# Stepwise replacements in a nanobody against a RelE/StbE family toxin

The target was the putative addiction module toxin, RelE/StbE family, from Magnetofaba australis.

Target sequence: MIVKWLDSAIADLAEIRTYIAQDNPDAASMVADRIVQITDHLKDYPNIGKTSQISNARELVIAGIPYKLVYRVTSNTVEILTVFHTSRKPNP

Starting nanobody, numbered sequentially along the chain: EVQLVESGGGLVQAGGSLRLSCVASGISIDGELMAWYRQPPGNERDWVATIHRSLIEYADSVKGRFTVSRDNAKNTLYLQMNSLEPEDTATYYCWDFFGDIWGQGTLVTVSS

Predicted structure:
Amino acid sequence: MIVKWLDSAIADLAEIRTYIAQDNPDAASMVADRIVQITDHLKDYPNIGKTSQISNARELVIAGIPYKLVYRVTSNTVEILTVFHTSRKPNP
Amino acid sequence: EVQLVESGGGLVQAGGSLRLSCVASGISIDGELMAWYRQPPGNERDWVATIHRSLIEYADSVKGRFTVSRDNAKNTLYLQMNSLEPEDTATYYCWDFFGDIWGQGTLVTVSS
Repeated sequence: MIVKWLDSAIADLAEIRTYIAQDNPDAASMVADRIVQITDHLKDYPNIGKTSQISNARELVIAGIPYKLVYRVTSNTVEILTVFHTSRKPNP
Repeated sequence: EVQLVESGGGLVQAGGSLRLSCVASGISIDGELMAWYRQPPGNERDWVATIHRSLIEYADSVKGRFTVSRDNAKNTLYLQMNSLEPEDTATYYCWDFFGDIWGQGTLVTVSS
């Protein structure tokens, strides 16, 4: 399994890093590293996210930080579609 | 209050074209994750296309015929539908991912 970040998701991550770094550059790095680490975990456990409203996609709340991933699993690829702060789309 | 209002539906001959509009209020659509869905008569709602930032994805059944665009100045999402087929007959809805908001829909009927 390989991880592919769509360009829109790369832009999402860059915006998250910039937003946090305004107040806390070390926290920005820690959050970005945690997000990347969880995408490596998805290589081994691609189905741990639940079904998303986005077609053919899954959502995963990232433990320890207030962020979610939306991703898609193809034959040998985990595609990262978006990453966002949980407050933008609170779960029921 | 976030609202989405679709328009531009109607009756069109097979092979024809139609442009749908989705006007948003209460949110900016700039960079927003949004989608077009359609519900054929008597069937479930089917995904048509998704736009997030500048990235656009299409369902296989509409690739090459449908084009999504947005006009940030008018806060409007468009669906340009070309080479229409009777199987494209449906009520078309726009959807905002983060707000989980649907429009009321606009009916497209493609006659042979």

All structures, and all gains or losses in binding, were computed rather than measured.

## 1. R53S and D100I

All told, the variant with R53S in CDR2 and D100I in CDR3 was predicted to bind far more weakly than the starting design. R53 had formed salt bridges with the target's helical D12 and E15, while D100 had hydrogen-bonded to target Q53. Serine lacks arginine's charge and reach, and isoleucine's side chain cannot hydrogen-bond. The variant could not be placed reliably, and the starting design remained the parent sequence.

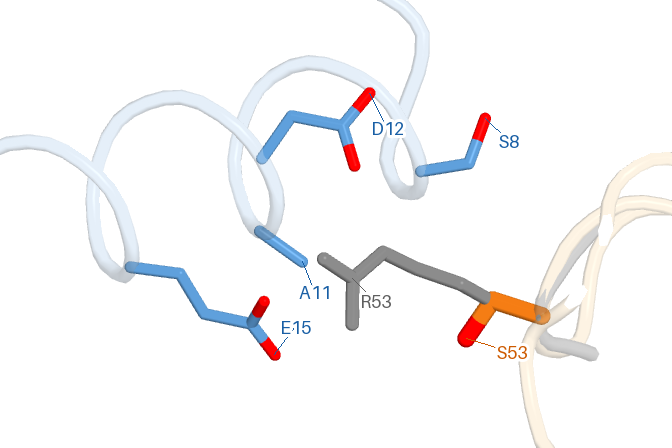
R53S near target S8, A11, D12 and E15, with the old side chain gray, the new one orange and target residues blue. Dashes in these pictures mark polar contacts in a single prediction; a bond that most other predictions lack is treated as absent in the text.

## 2. L33T and L55F

Carrying L33T in CDR1 and L55F in CDR2, the modelled complex appeared far less stable than the parent's. L33 had rested against target I54 and T82, and L55 against L6 and S8. Threonine may have offered too little nonpolar surface, or phenylalanine too much bulk, but the uncertain model could not say. Neither was kept.

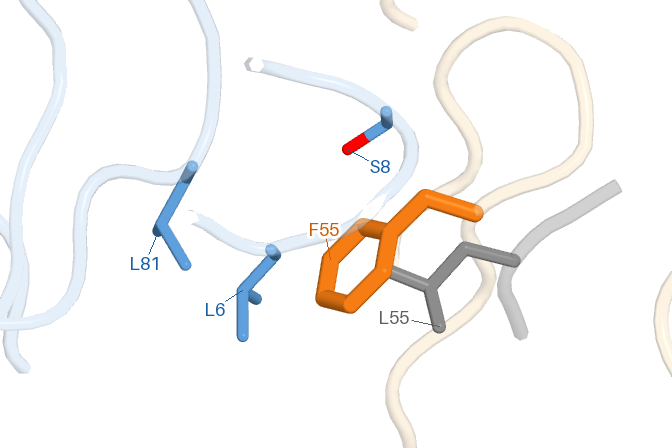
L55F beside target L6, S8 and L81.

## 3. W95Q and F98Y

With W95Q and F98Y in place in CDR3, predicted binding rose. W95 had lain against target Q53 and I54, whereas Q95 hydrogen-bonded to Q53. Y98 preserved phenylalanine's contacts with target F84 and R88 and added a hydrogen bond to T82. Binder H52 also gained hydrogen bonds to D12 and T82, although R53 lost its bond to the target's S8 backbone. Better polar pairing plausibly explained the gain, which belonged to the two replacements jointly. This variant became the parent sequence.

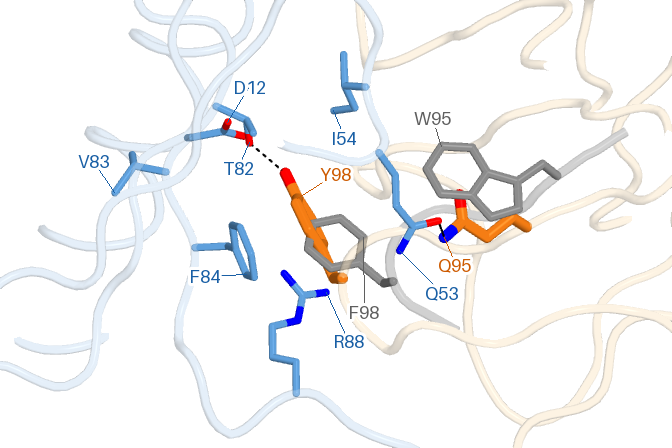
F98Y and W95Q among target Q53, I54, T82, F84 and R88.

## 4. H52W and F97R

Incorporating H52W in CDR2 and F97R in CDR3 was predicted to reduce affinity sharply. H52 had hydrogen-bonded to target D12 and T82, and F97 had covered the hydrophobic I54, V70 and F84. No dependable complex emerged. Tryptophan may have crowded the polar site, and arginine would have brought charge onto a greasy patch. Both were discarded.

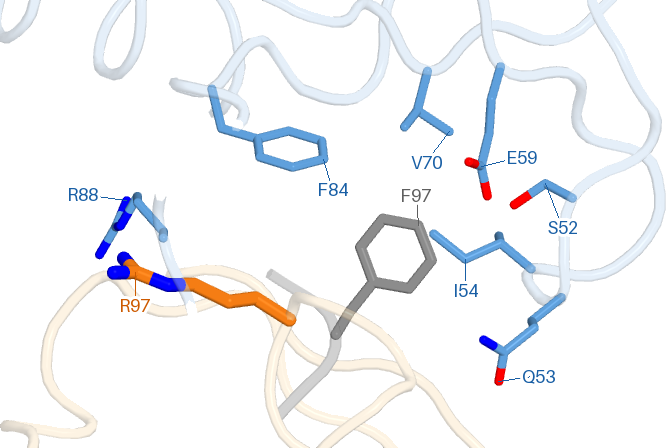
F97R near target I54, E59, V70 and F84.

## 5. E57Y and G99A

The variant with E57Y in CDR2 and G99A in CDR3 was expected to bind much more weakly. E57 had formed a salt bridge with target R72, which neutral tyrosine cannot reproduce. G99 had only grazed target R88, K89 and P90, though its flexibility may have mattered to the loop. The binding arrangement became uncertain, and the parent sequence stood.

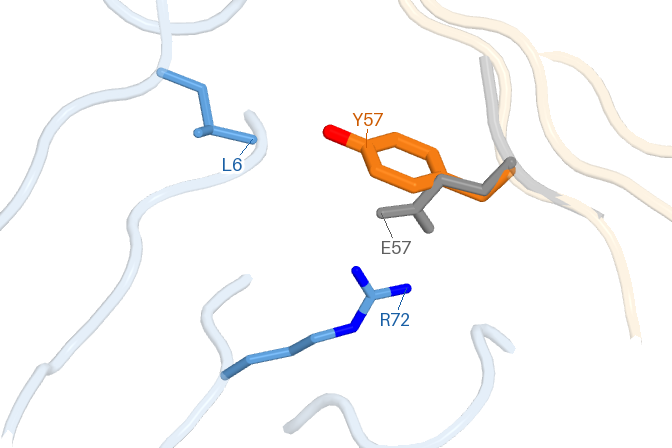
E57Y beside target L6 and R72.

## 6. R53H and E57W

Carrying R53H and E57W, both in CDR2, the predicted complex appeared far less stable. The pair removed the charges that had engaged target D12, E15 and R72, since histidine is mostly neutral and tryptophan uncharged. That probably explained why the nanobody found no convincing placement. Neither replacement was retained.

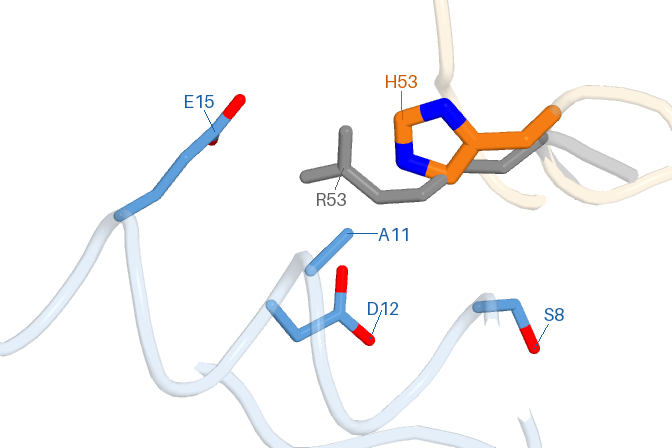
R53H near target S8, A11, D12 and E15.

## 7. Y98L and G99Y

With Y98L and G99Y in CDR3, computed binding fell steeply. Leucine lacked both the ring that had met target F84 and R88 and the hydroxyl suited to T82. Tyrosine at 99 added bulk where glycine had skimmed the target's R88–P90 loop. The model was too uncertain to assign blame, and both were dropped.

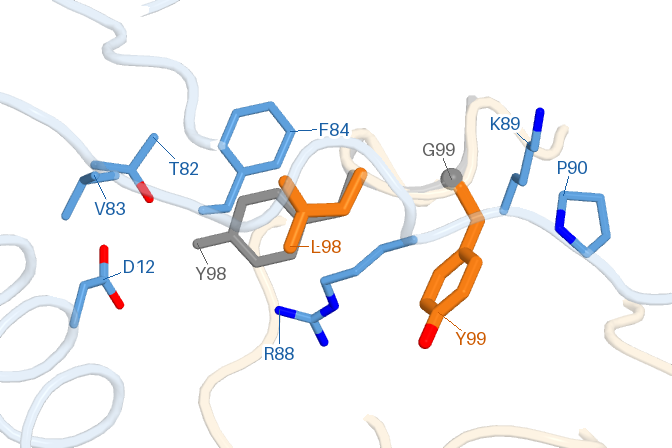
Y98L and G99Y near target T82, F84, R88, K89 and P90.

## 8. H52F

Incorporating H52F alone in CDR2 was predicted to reduce affinity greatly. Phenylalanine kept a flat ring but lacked the nitrogens with which histidine had bonded to target D12 and T82, and no trustworthy complex resulted. This isolated replacement suggested that the site needed a compact, polar ring. H52 stayed.

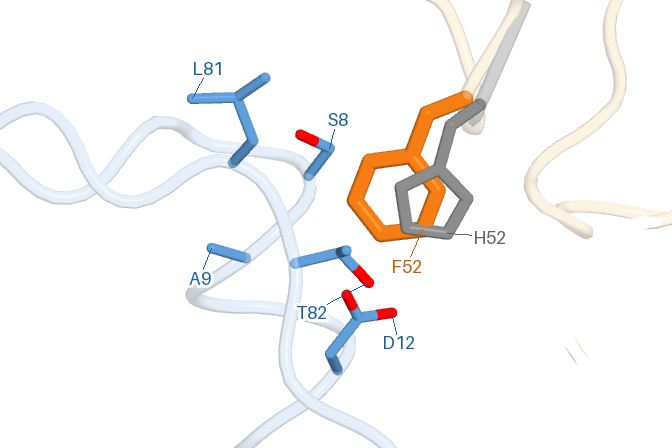
H52F among target S8, D12, L81 and T82.

## 9. R53Y and F97L

Overall, the variant with R53Y in CDR2 and F97L in CDR3 bound far more weakly in the prediction. Tyrosine could not supply arginine's salt bridges to target D12 and E15. Leucine remained hydrophobic but offered less surface to I54, V70 and F84. Either loss could have left the placement unresolved, and the parent sequence was kept.

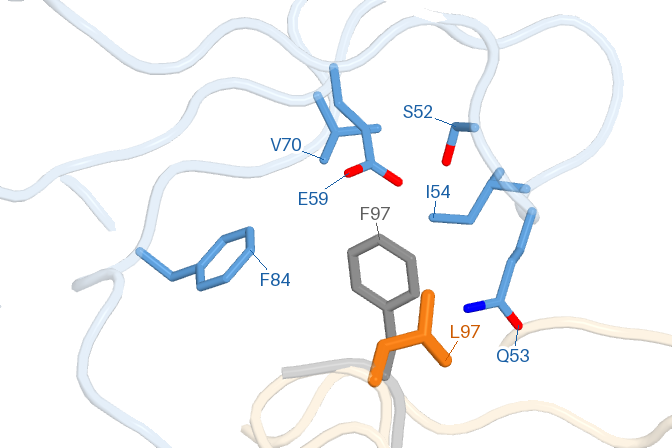
F97L near target I54, E59, V70 and F84.

## 10. E57N and D100S

Carrying E57N in CDR2 and D100S in CDR3, the modelled complex appeared much less stable. E57 had paired with target R72, and D100 with Q53. Both new side chains could still hydrogen-bond, yet the nanobody had no reliable position, hinting that polarity could not stand in for charge or reach at one or both sites. The pair was set aside.

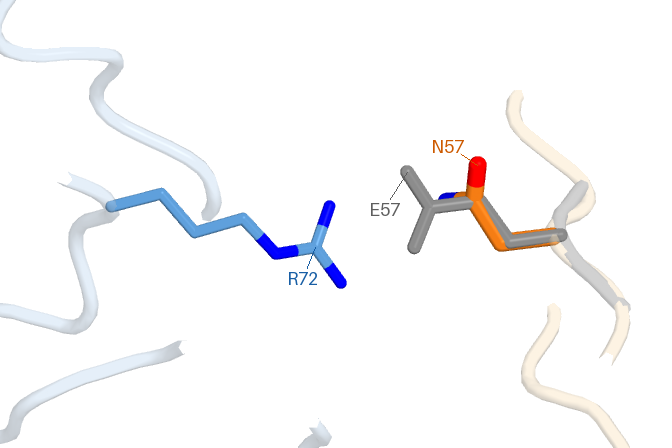
E57N beside target R72.

## 11. H52V and Q95T

With H52V in CDR2 and Q95T in CDR3, predicted binding fell markedly. Valine could not make histidine's hydrogen bonds to target D12 and T82, and threonine may have been too short to reach target Q53. The resulting model was unreliable, and the parent sequence did not change.

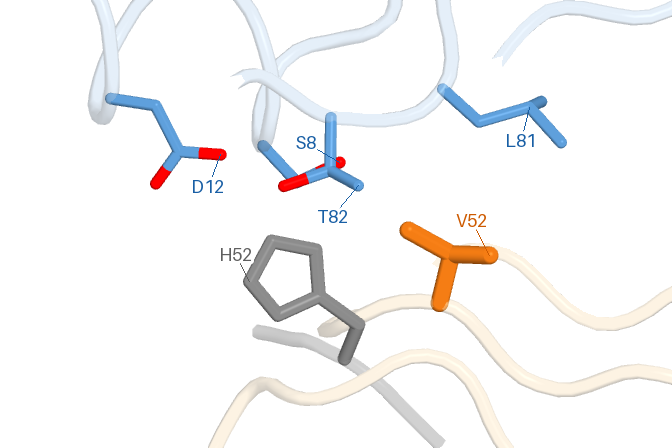
H52V among target S8, D12, L81 and T82.

## 12. E32N

Incorporating E32N in CDR1 was predicted to boost affinity. E32 had formed a salt bridge with target R88, which N32 merely brushed. Elsewhere, framework Y37 gained contact with target Q53 and W47 with I54, while L55 left target L6. The nanobody may have settled differently, but the contacts did not clearly explain the gain. E32N joined the parent sequence.

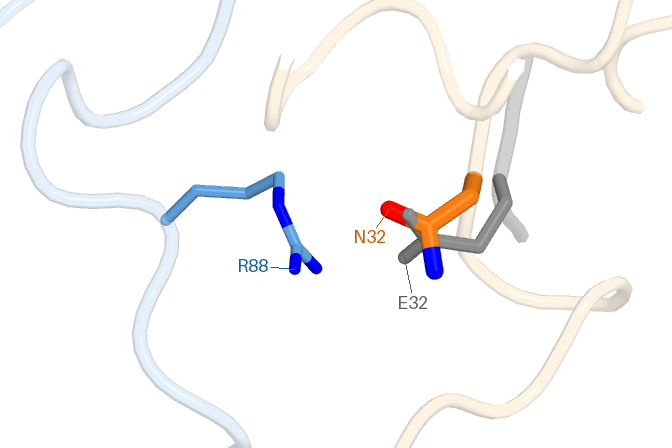
E32N beside target R88.

## 13. L33M and E57D

All told, the variant with L33M in CDR1 and E57D in CDR2 was predicted to bind more strongly. Flexible methionine kept leucine's contacts with target I54 and T82. The shorter aspartate preserved the salt bridge to target R72 and added a hydrogen bond to S55. Binder A35 and T50 also came against I54, suggesting a closer fit around that loop. Neither replacement was tested alone, and both were carried forward.

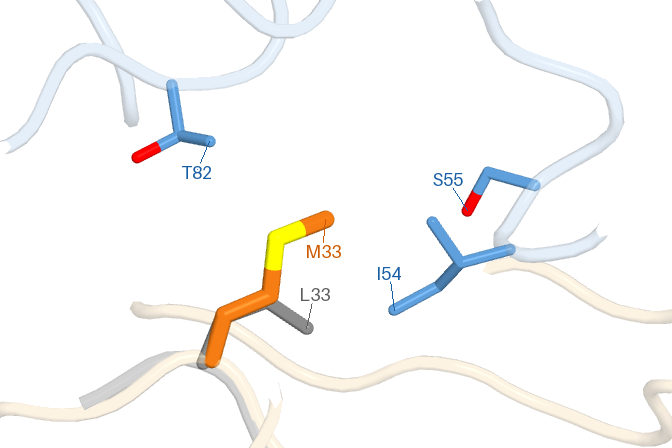
L33M near target I54, S55 and T82.

## 14. T50A

Carrying T50A in CDR2, the computed complex appeared less stable than the parent's. T50 had touched target I54 and hydrogen-bonded to S55, whereas alanine held no lasting contact. Binder A35 also lost I54, and framework R45 and W47 lost contacts with Q53. New contacts from binder R53 to the S8 backbone and W102 to Q53 apparently did not compensate. Threonine, whose methyl and hydroxyl seemed to suit this mixed surface, stayed.

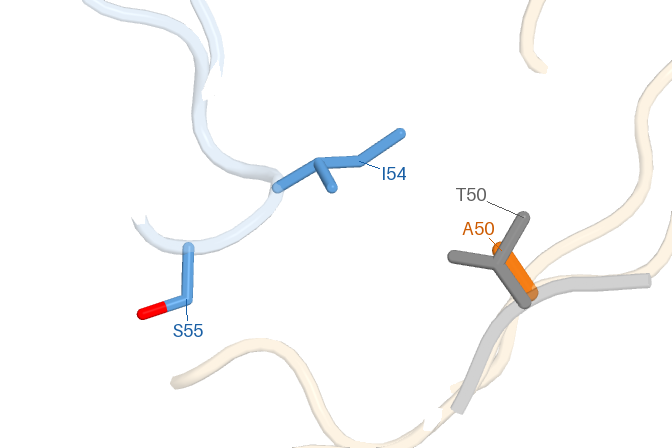
T50A beside target I54 and S55.

## 15. S54G and D57G

With S54G and D57G in CDR2, predicted binding dropped heavily. S54 had only lightly met target D7 and S8, but D57 had engaged S55 and R72. Losing the carboxylate, or loosening the loop with glycines, could explain why no credible complex formed. Both were rejected.

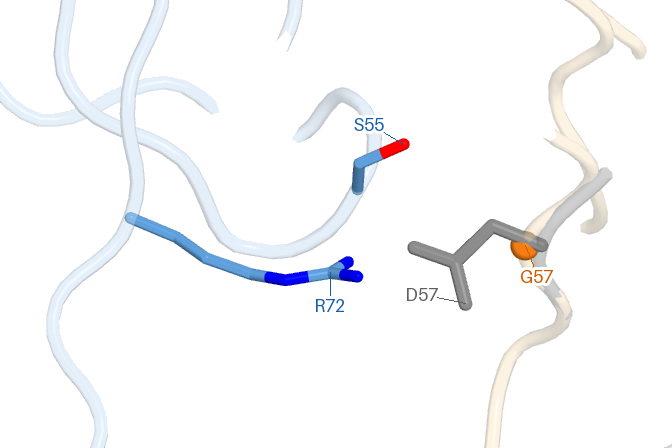
D57G near target S55 and R72.

## 16. R53S and F97S

Incorporating R53S in CDR2 and F97S in CDR3 was expected to reduce affinity severely. Small serines replaced the arginine paired with target D12 and E15 and the ring lying across I54, E59, V70 and F84. The placement was again doubtful, plausibly because both charge pairing and hydrophobic cover were gone. The parent sequence stood.

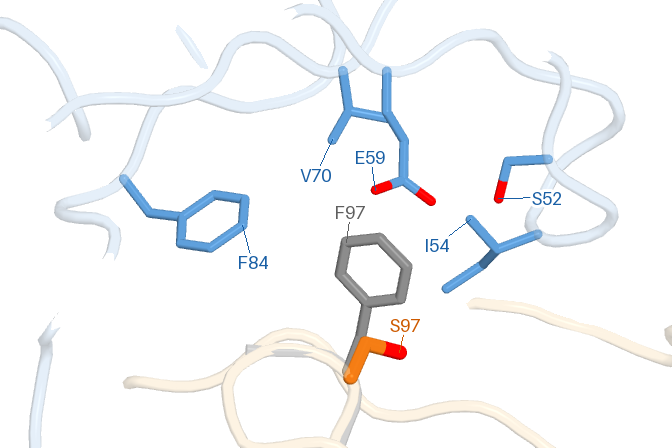
F97S near target I54, E59, V70 and F84.

## 17. H52Y

The variant with H52Y in CDR2 was predicted to bind far more weakly. Tyrosine still hydrogen-bonded to target D12 and touched S8 and T82, but lost histidine's hydrogen bond to T82. Binder A35, R45 and W47 also lost contacts with target Q53 or I54. The longer ring may have shifted the nanobody, so a polar group alone seemed insufficient. H52 was retained.

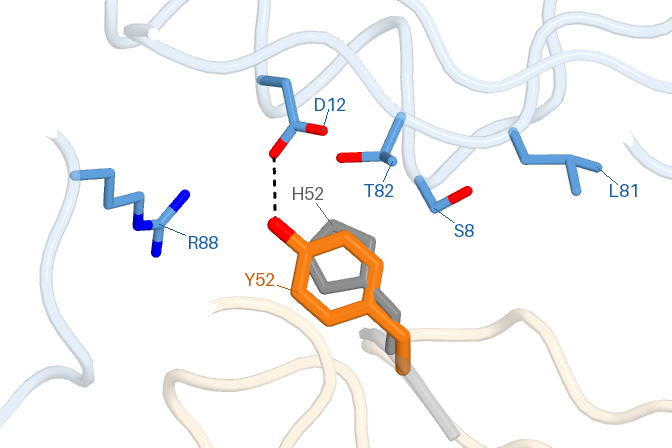
H52Y among target S8, D12, L81, T82 and R88.

## The resulting design

The best design came from step 13 and carried E32N, L33M, E57D, W95Q and F98Y. It was predicted to bind far better than the start, with a confidently modelled interface.

Final sequence: EVQLVESGGGLVQAGGSLRLSCVASGISIDGNMMAWYRQPPGNERDWVATIHRSLIDYADSVKGRFTVSRDNAKNTLYLQMNSLEPEDTATYYCQDFYGDIWGQGTLVTVSS

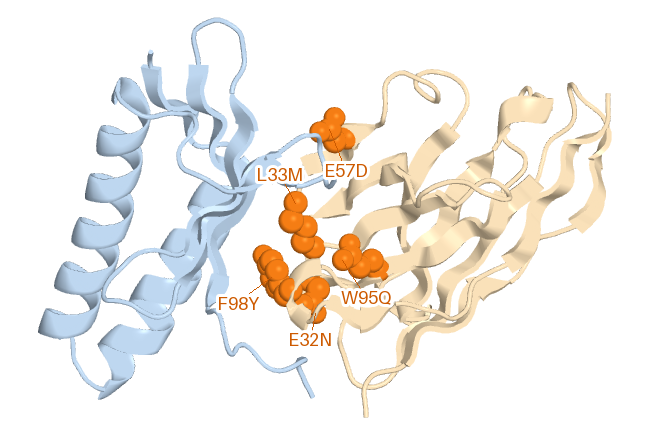
The whole final complex, with the target pale blue, the binder pale orange and side chains that differ from the start as orange spheres.

## What the predictions favored

The clearest preference, isolated by single replacements, was for histidine at binder position 52, bridging target D12 and T82, and threonine at 50, meeting I54 and S55. Phenylalanine or tyrosine at 52 and alanine at 50 were disfavored. At 32, neutral asparagine was preferred to glutamate despite the lost salt bridge to target R88.

The remaining preferences rested on paired replacements and were less certain. The predictions favored arginine at 53 facing target D12 and E15, and an acid at 57 facing R72. They favored hydrophobic cover for target I54, V70 and F84, supplied by M33, A35 and F97. Tyrosine at 98 combined ring contact with F84 and R88 and a hydrogen bond to T82, and glutamine at 95 accompanied it in the improved design. Framework Y37, R45 and W47, never varied, lined the target's Q53–N56 loop.

Every variant that removed the charge at 53 or 57, or the aromatic ring at 97 or 98, fared far worse in the predictions, making these the changes to avoid.